Side-chain preferences of a minibinder against phytoplasma adenylate kinase

An arginine projects from a helix of the target, adenylate kinase from Onion yellows phytoplasma, into a cluster of glutamates on a 71-residue minibinder. Around it, the site mixes hydrophobic surfaces with charged helices and loops. All structures and outcomes described here are computed, so each verdict reflects a predicted interface rather than a measured affinity.

Target sequence: MILILLGPPGIGKGTQASVLSDILKINHIATGDIFRKNFKENTELGILIKKIIAQGLLVPDDITNQMIADYLSKDIATKDFLLDGFPRNVLQARFLDDFFKNSHLFLTKVIYFNAGTQDLMKRIVGRRICPECGKVYHIENIPPKTPGICDKDQKTLIQREDDKPETFLKRLKVFNQETLPLVQYYREQNQLFEVDGMQNIDQVTKMILEVLETDRK

Starting binder sequence: QFRARLSSHREAGPDGKRYRDVALELTKPDGEVFYLEEHIEVDKNDPDSEEVREAYEMMKELYDAFLAAGQ

Computed backbone of the complex, before any changes:
Amino acid sequence: MILILLGPPGIGKGTQASVLSDILKINHIATGDIFRKNFKENTELGILIKKIIAQGLLVPDDITNQMIADYLSKDIATKDFLLDGFPRNVLQARFLDDFFKNSHLFLTKVIYFNAGTQDLMKRIVGRRICPECGKVYHIENIPPKTPGICDKDQKTLIQREDDKPETFLKRLKVFNQETLPLVQYYREQNQLFEVDGMQNIDQVTKMILEVLETDRK
Amino acid sequence: QFRARLSSHREAGPDGKRYRDVALELTKPDGEVFYLEEHIEVDKNDPDSEEVREAYEMMKELYDAFLAAGQ
């Protein structure tokens, strides 16, 4: 079973990936972990990437693609995994399709956590977090008993810098430029399952598991 | 303008699980973006585990190098 997760910033994709990988007993493969492993091990690709970034350039897709392919070829004990953070664009997706074909791997489903822009904006900019326990509040939907104060720890709630309106709009713009064409690519391949990412985590997980069970038939 | 964003946030998960979200976003003046993220499970008694520190330090190195190159 091979899954890819796609979703806008702030949708909770990382938590869903962890929950699904635990339930399905498959490896959660996150792009950041792959980069970190290459840097820690001083691989040729890791050294090259650091040089590119130190020159004020960004990592070309072919270098990212090779790093992912090397990881998938070397570190897979089974053919059961969930990809998180790759692919991020259509060029990476085409490379990955060729890699799967050449490796006799079969993509099971691309899960897209869909959300309306206005609904997502409201959810994210109204979000408040306890710095002590990490409990999530929302100024309208799940308010604390005392405004601005954690119910459990009595600590002042914070708004993440990433959740501020200007920052979040920039994050969403990046997603729209790179990832929405990718969603369309997988939809056209008939490999996409769209789920309402605004539902609670248990409901979203249940819908995904039901689709995966049906597709096994 | 060369821009960079580095974040490290605590997350509570279902069933009492705890996580750290560590993310890096590098943006060139032309709007081209490079993005990394990690979602690391942590013990509630060690929310800044060695793995979290390694992820943050890796992203911090890239953050600093990129911004320095843009000066």
């Amino acid at each position: 079973m091979i899954l890819i997760l796609l979703g806008p910033p702030g949708i909770g994709k990382g938590t869903q990936a962890s929950v699904l990988s635990d339930i399905l007993k498959i490896n959660h493969i996150a792009t950041g972990d792959i980069f970190r492993k290459n840097f820690k091990e001083n691989t040729e690709l890791g050294i090259l990437i650091k040089k590119i970034i130190a020159q004020g350039l960004l990592v070309p897709d072919d270098i990212t693609n090779q790093m992912i392919a090397d990881y998938l070829s070397k570190d897979i004990a089974t053919k059961d995994f969930l990809l998180d953070g790759f692919p991020r664009n259509v060029l990476q997706a085409r490379f990955l399709d060729d890699f799967f074909k050449n490796s006799h791997l079969f993509l099971t489903k691309v899960i897209y956590f869909n959300a309306g822009t206005q609904d997502l904006m409201k959810r994210i900019v109204g979000r408040r977090i306890c710095p002590e326990c990490g409990k999530v509040y929302h100024i309208e939907n799940i308010p604390p008993k005392t405004p601005g104060i954690c119910d459990k720890d009595q600590k002042t709630l914070i708004q993440r810098e990433d959740d501020k309106p200007e920052t979040f709009l920039k994050r969403l713009k990046v997603f729209n430029q790179e990832t929405l064409p990718l969603v369309q690519y997988y939809r056209e391949q008939n490999q996409l399952f769209e789920v309402d990412g605004m539902q609670n985590i248990d409901q979203v997980t249940k819908m995904i598991l039901e689709v995966l069970e049906t597709d096994r038939k | 303008q060369f821009r960079a964003r580095l974040s490290s946030h605590r997350e509570a998960g279902p069933d009492g699980k705890r996580y750290r979200d560590v993310a890096l976003e590098l943006t060139k003046p032309d709007g081209e973006v490079f993005y990394l993220e990690e979602h690391i499970e942590v013990d509630k008694n060690d929310p800044d585990s060695e793995e979290v520190r390694e992820a943050y330090e890796m992203m911090k190195e890239l953050y600093d190098a990129f911004l320095a190159a843009g000066q």

Every mutation is made in the binder, and each mutant is compared with the parent sequence, meaning the best design up to that point.

1. The first mutant changes phenylalanine 34 to tryptophan; relative to the parent sequence, predicted binding improves. Both side chains reach from the third strand to target Phe35, Ile53, Leu58 and Val59. Since the partners are unchanged, the larger indole may simply fill this hydrophobic patch better. Elsewhere, binder Ala12 gains a backbone hydrogen bond with target Gly134. The mutation is carried forward.

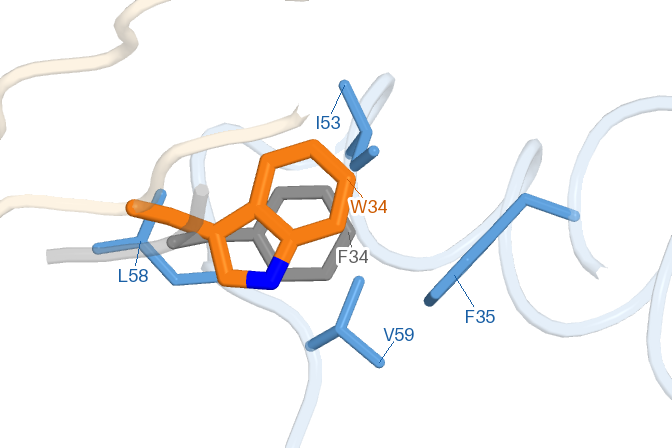
Phenylalanine 34 to tryptophan beside target Phe35, Ile53, Leu58 and Val59, with the old side chain gray, the new one orange and target residues blue. Dashes in these pictures mark polar contacts in a single prediction; only those that persist from model to model count as bonds in the text.

2. Lysine 28 to glutamine, glutamate 32 to serine and histidine 39 to tyrosine, set against the parent sequence, give equivalent predicted binding. Binder Gln28 and Tyr39 add hydrogen bonds to the target backbone at Gly56 and Thr15, respectively, while the short Ser32 nearly loses target Leu58. Gains and losses may cancel, and the parent is retained.

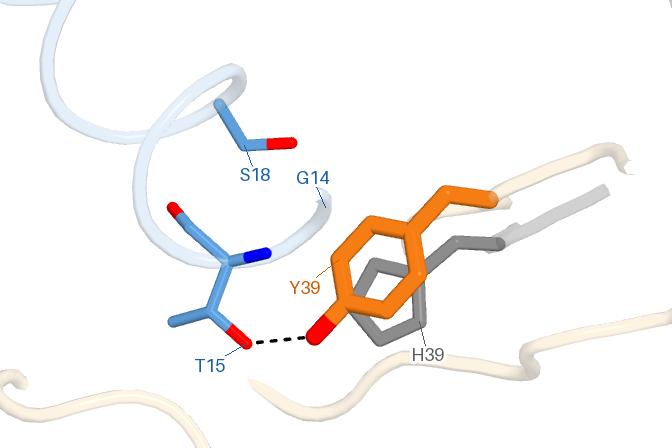
Histidine 39 to tyrosine, with target Gly14, Thr15 and Ser18.

3. With tyrosine 19 changed to arginine, modelled binding appears unaffected. On the second strand, arginine rests against target Thr15 as the ring does, and adds a hydrogen bond to target Ser18. Its long aliphatic stem plausibly substitutes for the ring, but the mutation is not kept.

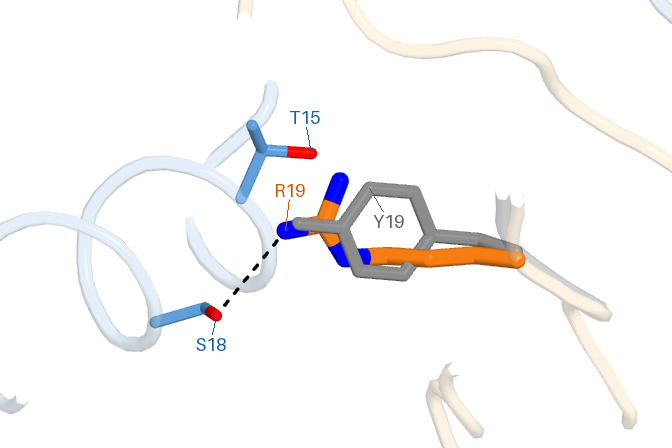
Tyrosine 19 to arginine, with target Thr15 and Ser18.

4. Predicted binding after mutation of alanine 12 to valine, tryptophan 34 to phenylalanine and histidine 39 to phenylalanine is on par with that of the parent sequence. The binder loses hydrogen bonds to target Gly134 and Thr15, although its Phe39 lies against target Gly14 and Thr15 and its Phe34 keeps the same hydrophobic partners. The contacts do not explain why removing the tryptophan carries no net cost here. The parent stands.

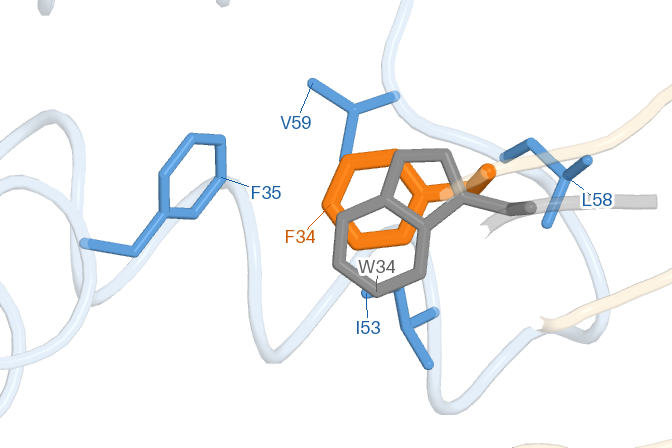
Tryptophan 34 to phenylalanine, with target Phe35, Ile53, Leu58 and Val59.

5. This mutant combines lysine 17 to arginine, tyrosine 35 to phenylalanine and glutamate 61 to threonine; relative to the parent sequence, predicted binding improves slightly. Binder Arg17 preserves the salt bridge to target Asp22 and also reaches Ser18 and Val19 on that helix. Binder Phe35 adds nonpolar contact with target Val174, whereas Thr61 gives up a salt bridge to target Lys50. The added contacts may narrowly outweigh that loss, and all three mutations are carried forward.

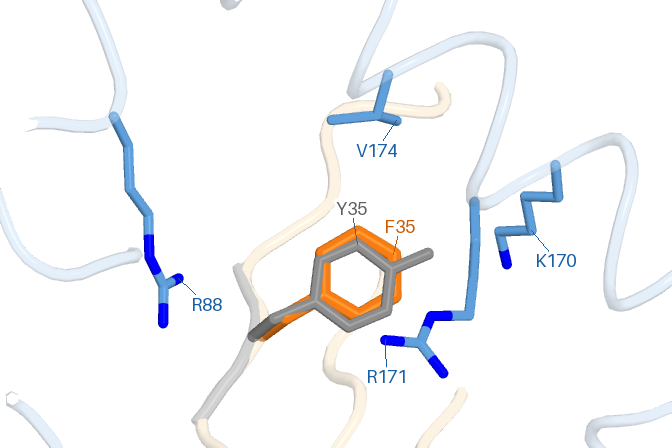
Tyrosine 35 to phenylalanine, with target Arg88, Lys170, Arg171 and Val174.

6. Alanine 12 to valine, proline 14 to isoleucine and tyrosine 19 to glutamine, compared with the parent sequence, give weaker predicted binding. Binder Val12 maintains the backbone bond to target Gly134. However, Ile14 loses the proline's contacts with target Thr15 and Ile201, and Gln19 only grazes target Thr15 and no longer bonds to Ser18. Loss of packing by either ring could be responsible. The mutant is set aside.

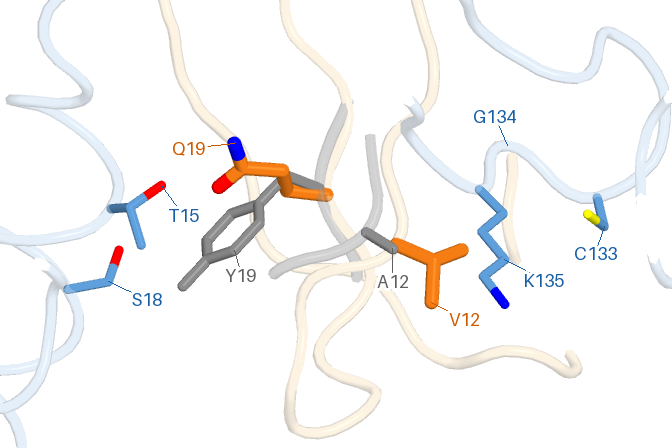
Alanine 12 to valine and tyrosine 19 to glutamine, with target Thr15, Ser18, Cys133, Gly134 and Lys135.

7. In the presence of arginine 10 to isoleucine, arginine 18 to isoleucine and lysine 28 to histidine, computed binding appears unaffected. Binder Ile10 trades a hydrogen bond to the backbone of target Glu132 for packing against Pro131 and Gly134 nearby. Binder Ile18 removes a positive charge near target Lys152, and His28 bonds to the backbone of target Gly56. These exchanges seem to balance, and none is adopted.

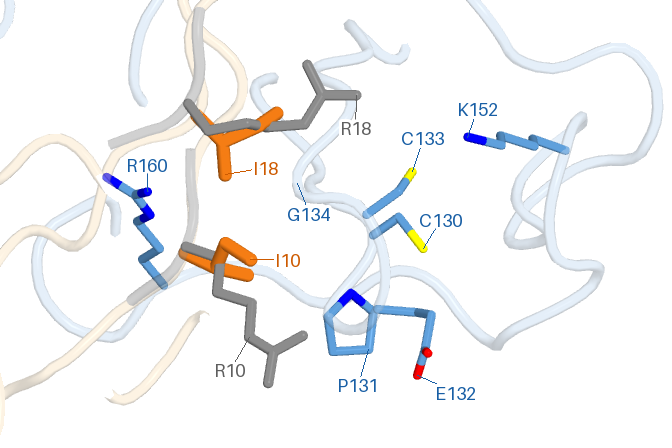
Arginines 10 and 18 to isoleucine, with target Pro131, Glu132, Cys133, Gly134, Lys152 and Arg160.

8. Predicted binding after mutation of valine 33 to alanine, tryptophan 34 to phenylalanine and methionine 58 to phenylalanine is worse than that of the parent sequence. Binder Ala33 loses target Lys170, while both phenylalanines keep their predecessors' partners. A smaller ring at position 34, or a rigid ring replacing flexible methionine against target Phe35, Arg36 and Phe39, may fit less well, but the effects cannot be separated. The parent is retained.

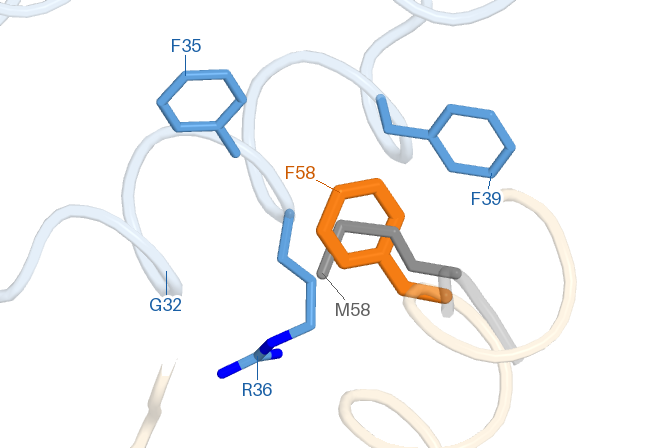
Methionine 58 to phenylalanine, with target Gly32, Phe35, Arg36 and Phe39.

9. Here the mutations are aspartate 15 to histidine, valine 33 to alanine and leucine 62 to tyrosine; relative to the parent sequence, predicted binding improves. From the binder's helix, Tyr62 keeps the leucine's contacts with target Phe39 and Ile53 and extends to Ile49 and Lys50. In a binder loop, His15 gains a hydrogen bond to target Asp202, while Ala33 makes little contact. Broader packing and the new bond are both plausible contributors. All three mutations are carried forward.

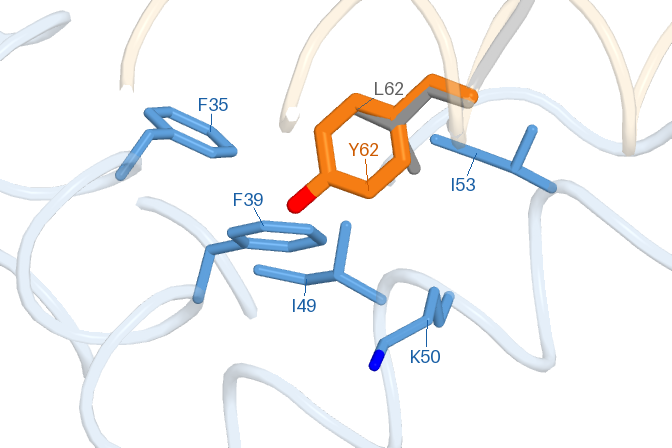
Leucine 62 to tyrosine, with target Phe35, Phe39, Ile49, Lys50 and Ile53.

10. Histidine 9 to aspartate, tyrosine 19 to leucine and glutamate 38 to tryptophan, set against the parent sequence, give far weaker predicted binding. The mutant cannot be placed reliably on the target, so its contacts are unknown. In the parent, these positions meet target Arg160, the Thr15 and Ser18 surface, and Arg36, respectively. Replacing a salt-bridging glutamate with a bulky indole is one possible cause. The mutant is discarded.

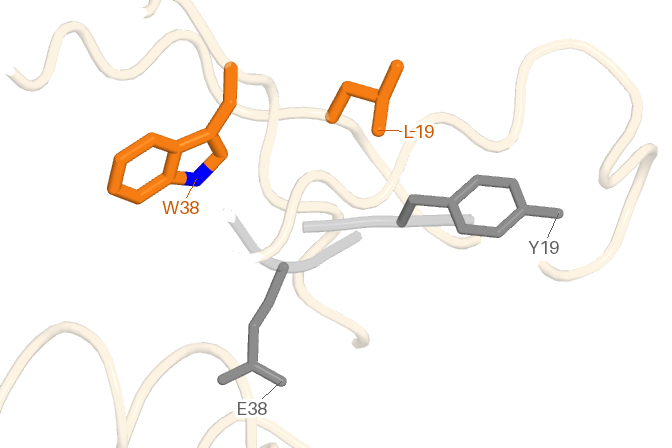
Glutamate 38 to tryptophan and tyrosine 19 to leucine, with the parent binder superimposed on the mutant's pose.

11. With alanine 65 changed to leucine, modelled binding appears unaffected. The longer side chain on the binder's helix retains target Ala54 and also reaches Lys50. The position seems to accommodate extra bulk without benefiting from it, and alanine stays.

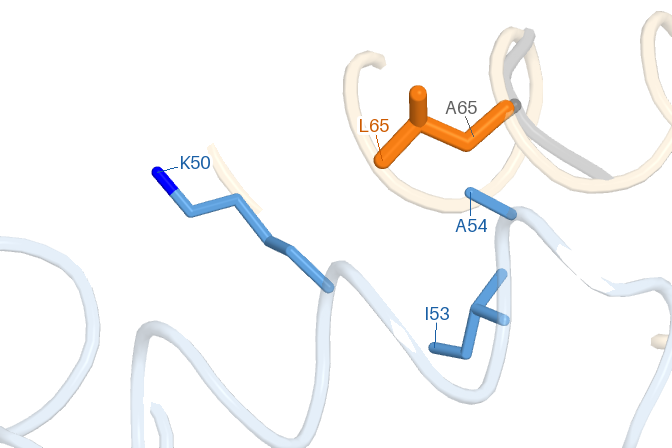
Alanine 65 to leucine, with target Lys50, Ile53 and Ala54.

12. Predicted binding after mutation of glutamate 11 to leucine, proline 14 to threonine and alanine 69 to glutamine is far worse than that of the parent sequence. Binder Leu11 still meets target Val136 but cannot form the salt bridge to Arg160, and binder Thr14 makes only glancing contacts. A new hydrogen bond from Gln69 to the backbone of target Gly56 apparently cannot offset these first-strand losses. The parent stands.

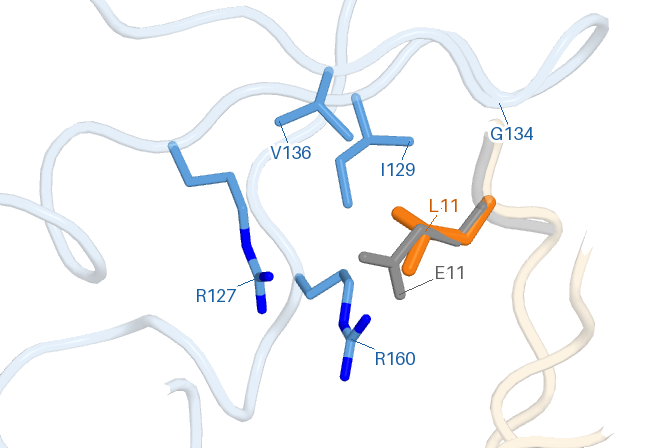
Glutamate 11 to leucine, with target Arg127, Ile129, Gly134, Val136 and Arg160.

13. This mutant combines glutamate 38 to serine, glutamate 57 to methionine and phenylalanine 66 to valine; relative to the parent sequence, predicted binding deteriorates sharply. Binder Ser38 bonds to target Asp33 but forfeits the salt bridge to Arg36. Binder Met57 leaves target Phe39, and Val66 falls short of target Ile53 and Leu58. The whole binder shifts, perhaps because charge pairing and hydrophobic packing weaken together. Nothing is carried forward.

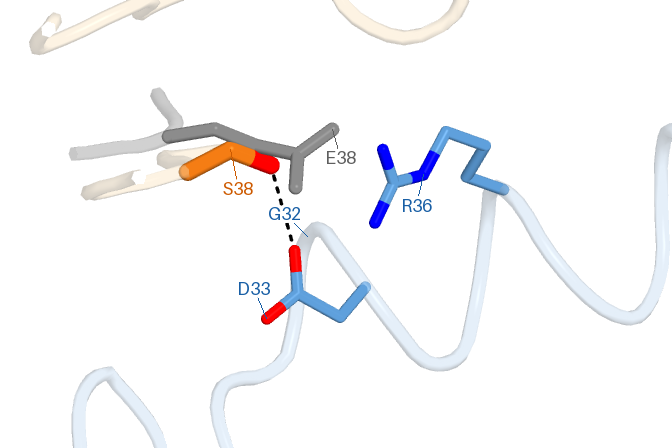
Glutamate 38 to serine, with target Gly32, Asp33 and Arg36.

14. Tyrosine 19 to asparagine, alanine 23 to asparagine and phenylalanine 66 to threonine, compared with the parent sequence, give far weaker predicted binding. Both asparagines scarcely reach the target, and binder Thr66 merely brushes target Gly56, losing Ile53 and Leu58. Small polar side chains probably cannot cover the surfaces that the rings occupy. The parent is retained.

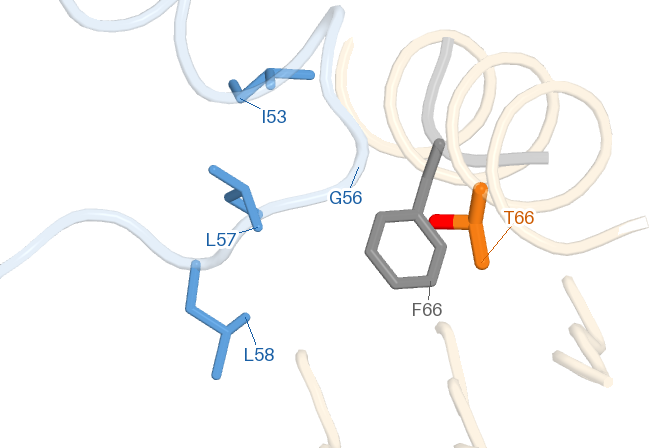
Phenylalanine 66 to threonine, with target Ile53, Gly56, Leu57 and Leu58.

15. In the presence of histidine 9 to tyrosine, alanine 12 to valine and tyrosine 62 to leucine, computed binding appears diminished. Binder Tyr9 gains target Ile129, Ile158 and the backbone of Glu161, and binder Val12 adds packing against target Gly134 and Lys135. Binder Leu62, however, loses target Ile49 and Lys50. This is consistent with a preference for tyrosine at position 62, without isolating it. The mutant is set aside.

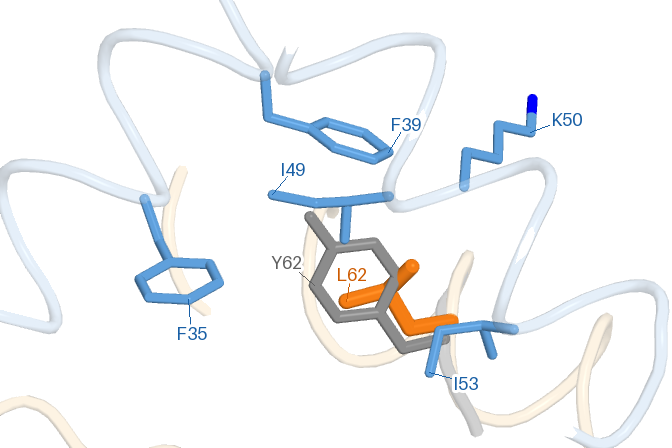
Tyrosine 62 to leucine, with target Phe35, Phe39, Ile49, Lys50 and Ile53.

The best design overall is mutant 9, which differs from the start by His15, Arg17, Ala33, Trp34, Phe35, Thr61 and Tyr62. Its interface is modelled with confidence, and its predicted binding is far better than that of the starting binder.

Final binder sequence: QFRARLSSHREAGPHGRRYRDVALELTKPDGEAWFLEEHIEVDKNDPDSEEVREAYEMMKTYYDAFLAAGQ

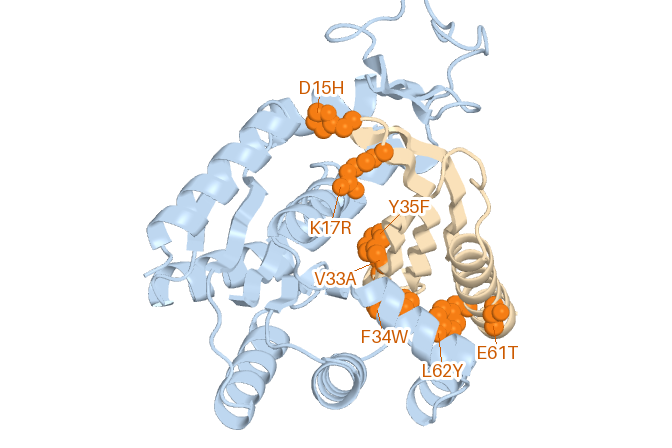
The final complex, with the target pale blue, the binder pale orange and side chains that differ from the start as orange spheres.

The predictions favor a binder that covers the target's hydrophobic surface around Phe35, Phe39, Ile53 and Leu58 with large aromatic side chains: tryptophan at binder position 34, tyrosine at 62 and phenylalanine at 66. Only the tryptophan's benefit is isolated, and one combination masks it. Around this core, the favored design pairs binder Glu38, Glu51 and Glu54 with target Arg36, Glu11 with target Arg160, and Arg17 with target Asp22. It also sets binder Pro14 and a large residue at position 19, where tyrosine and arginine both serve, against target Thr15.

The predictions disfavor combinations that shrink binder position 19, 62 or 66, replace Pro14, or remove the charge at 11 or 38, although each of these inferences rests on mutants with several changes. Extra contact alone, as with leucine at binder position 65, need not improve predicted binding.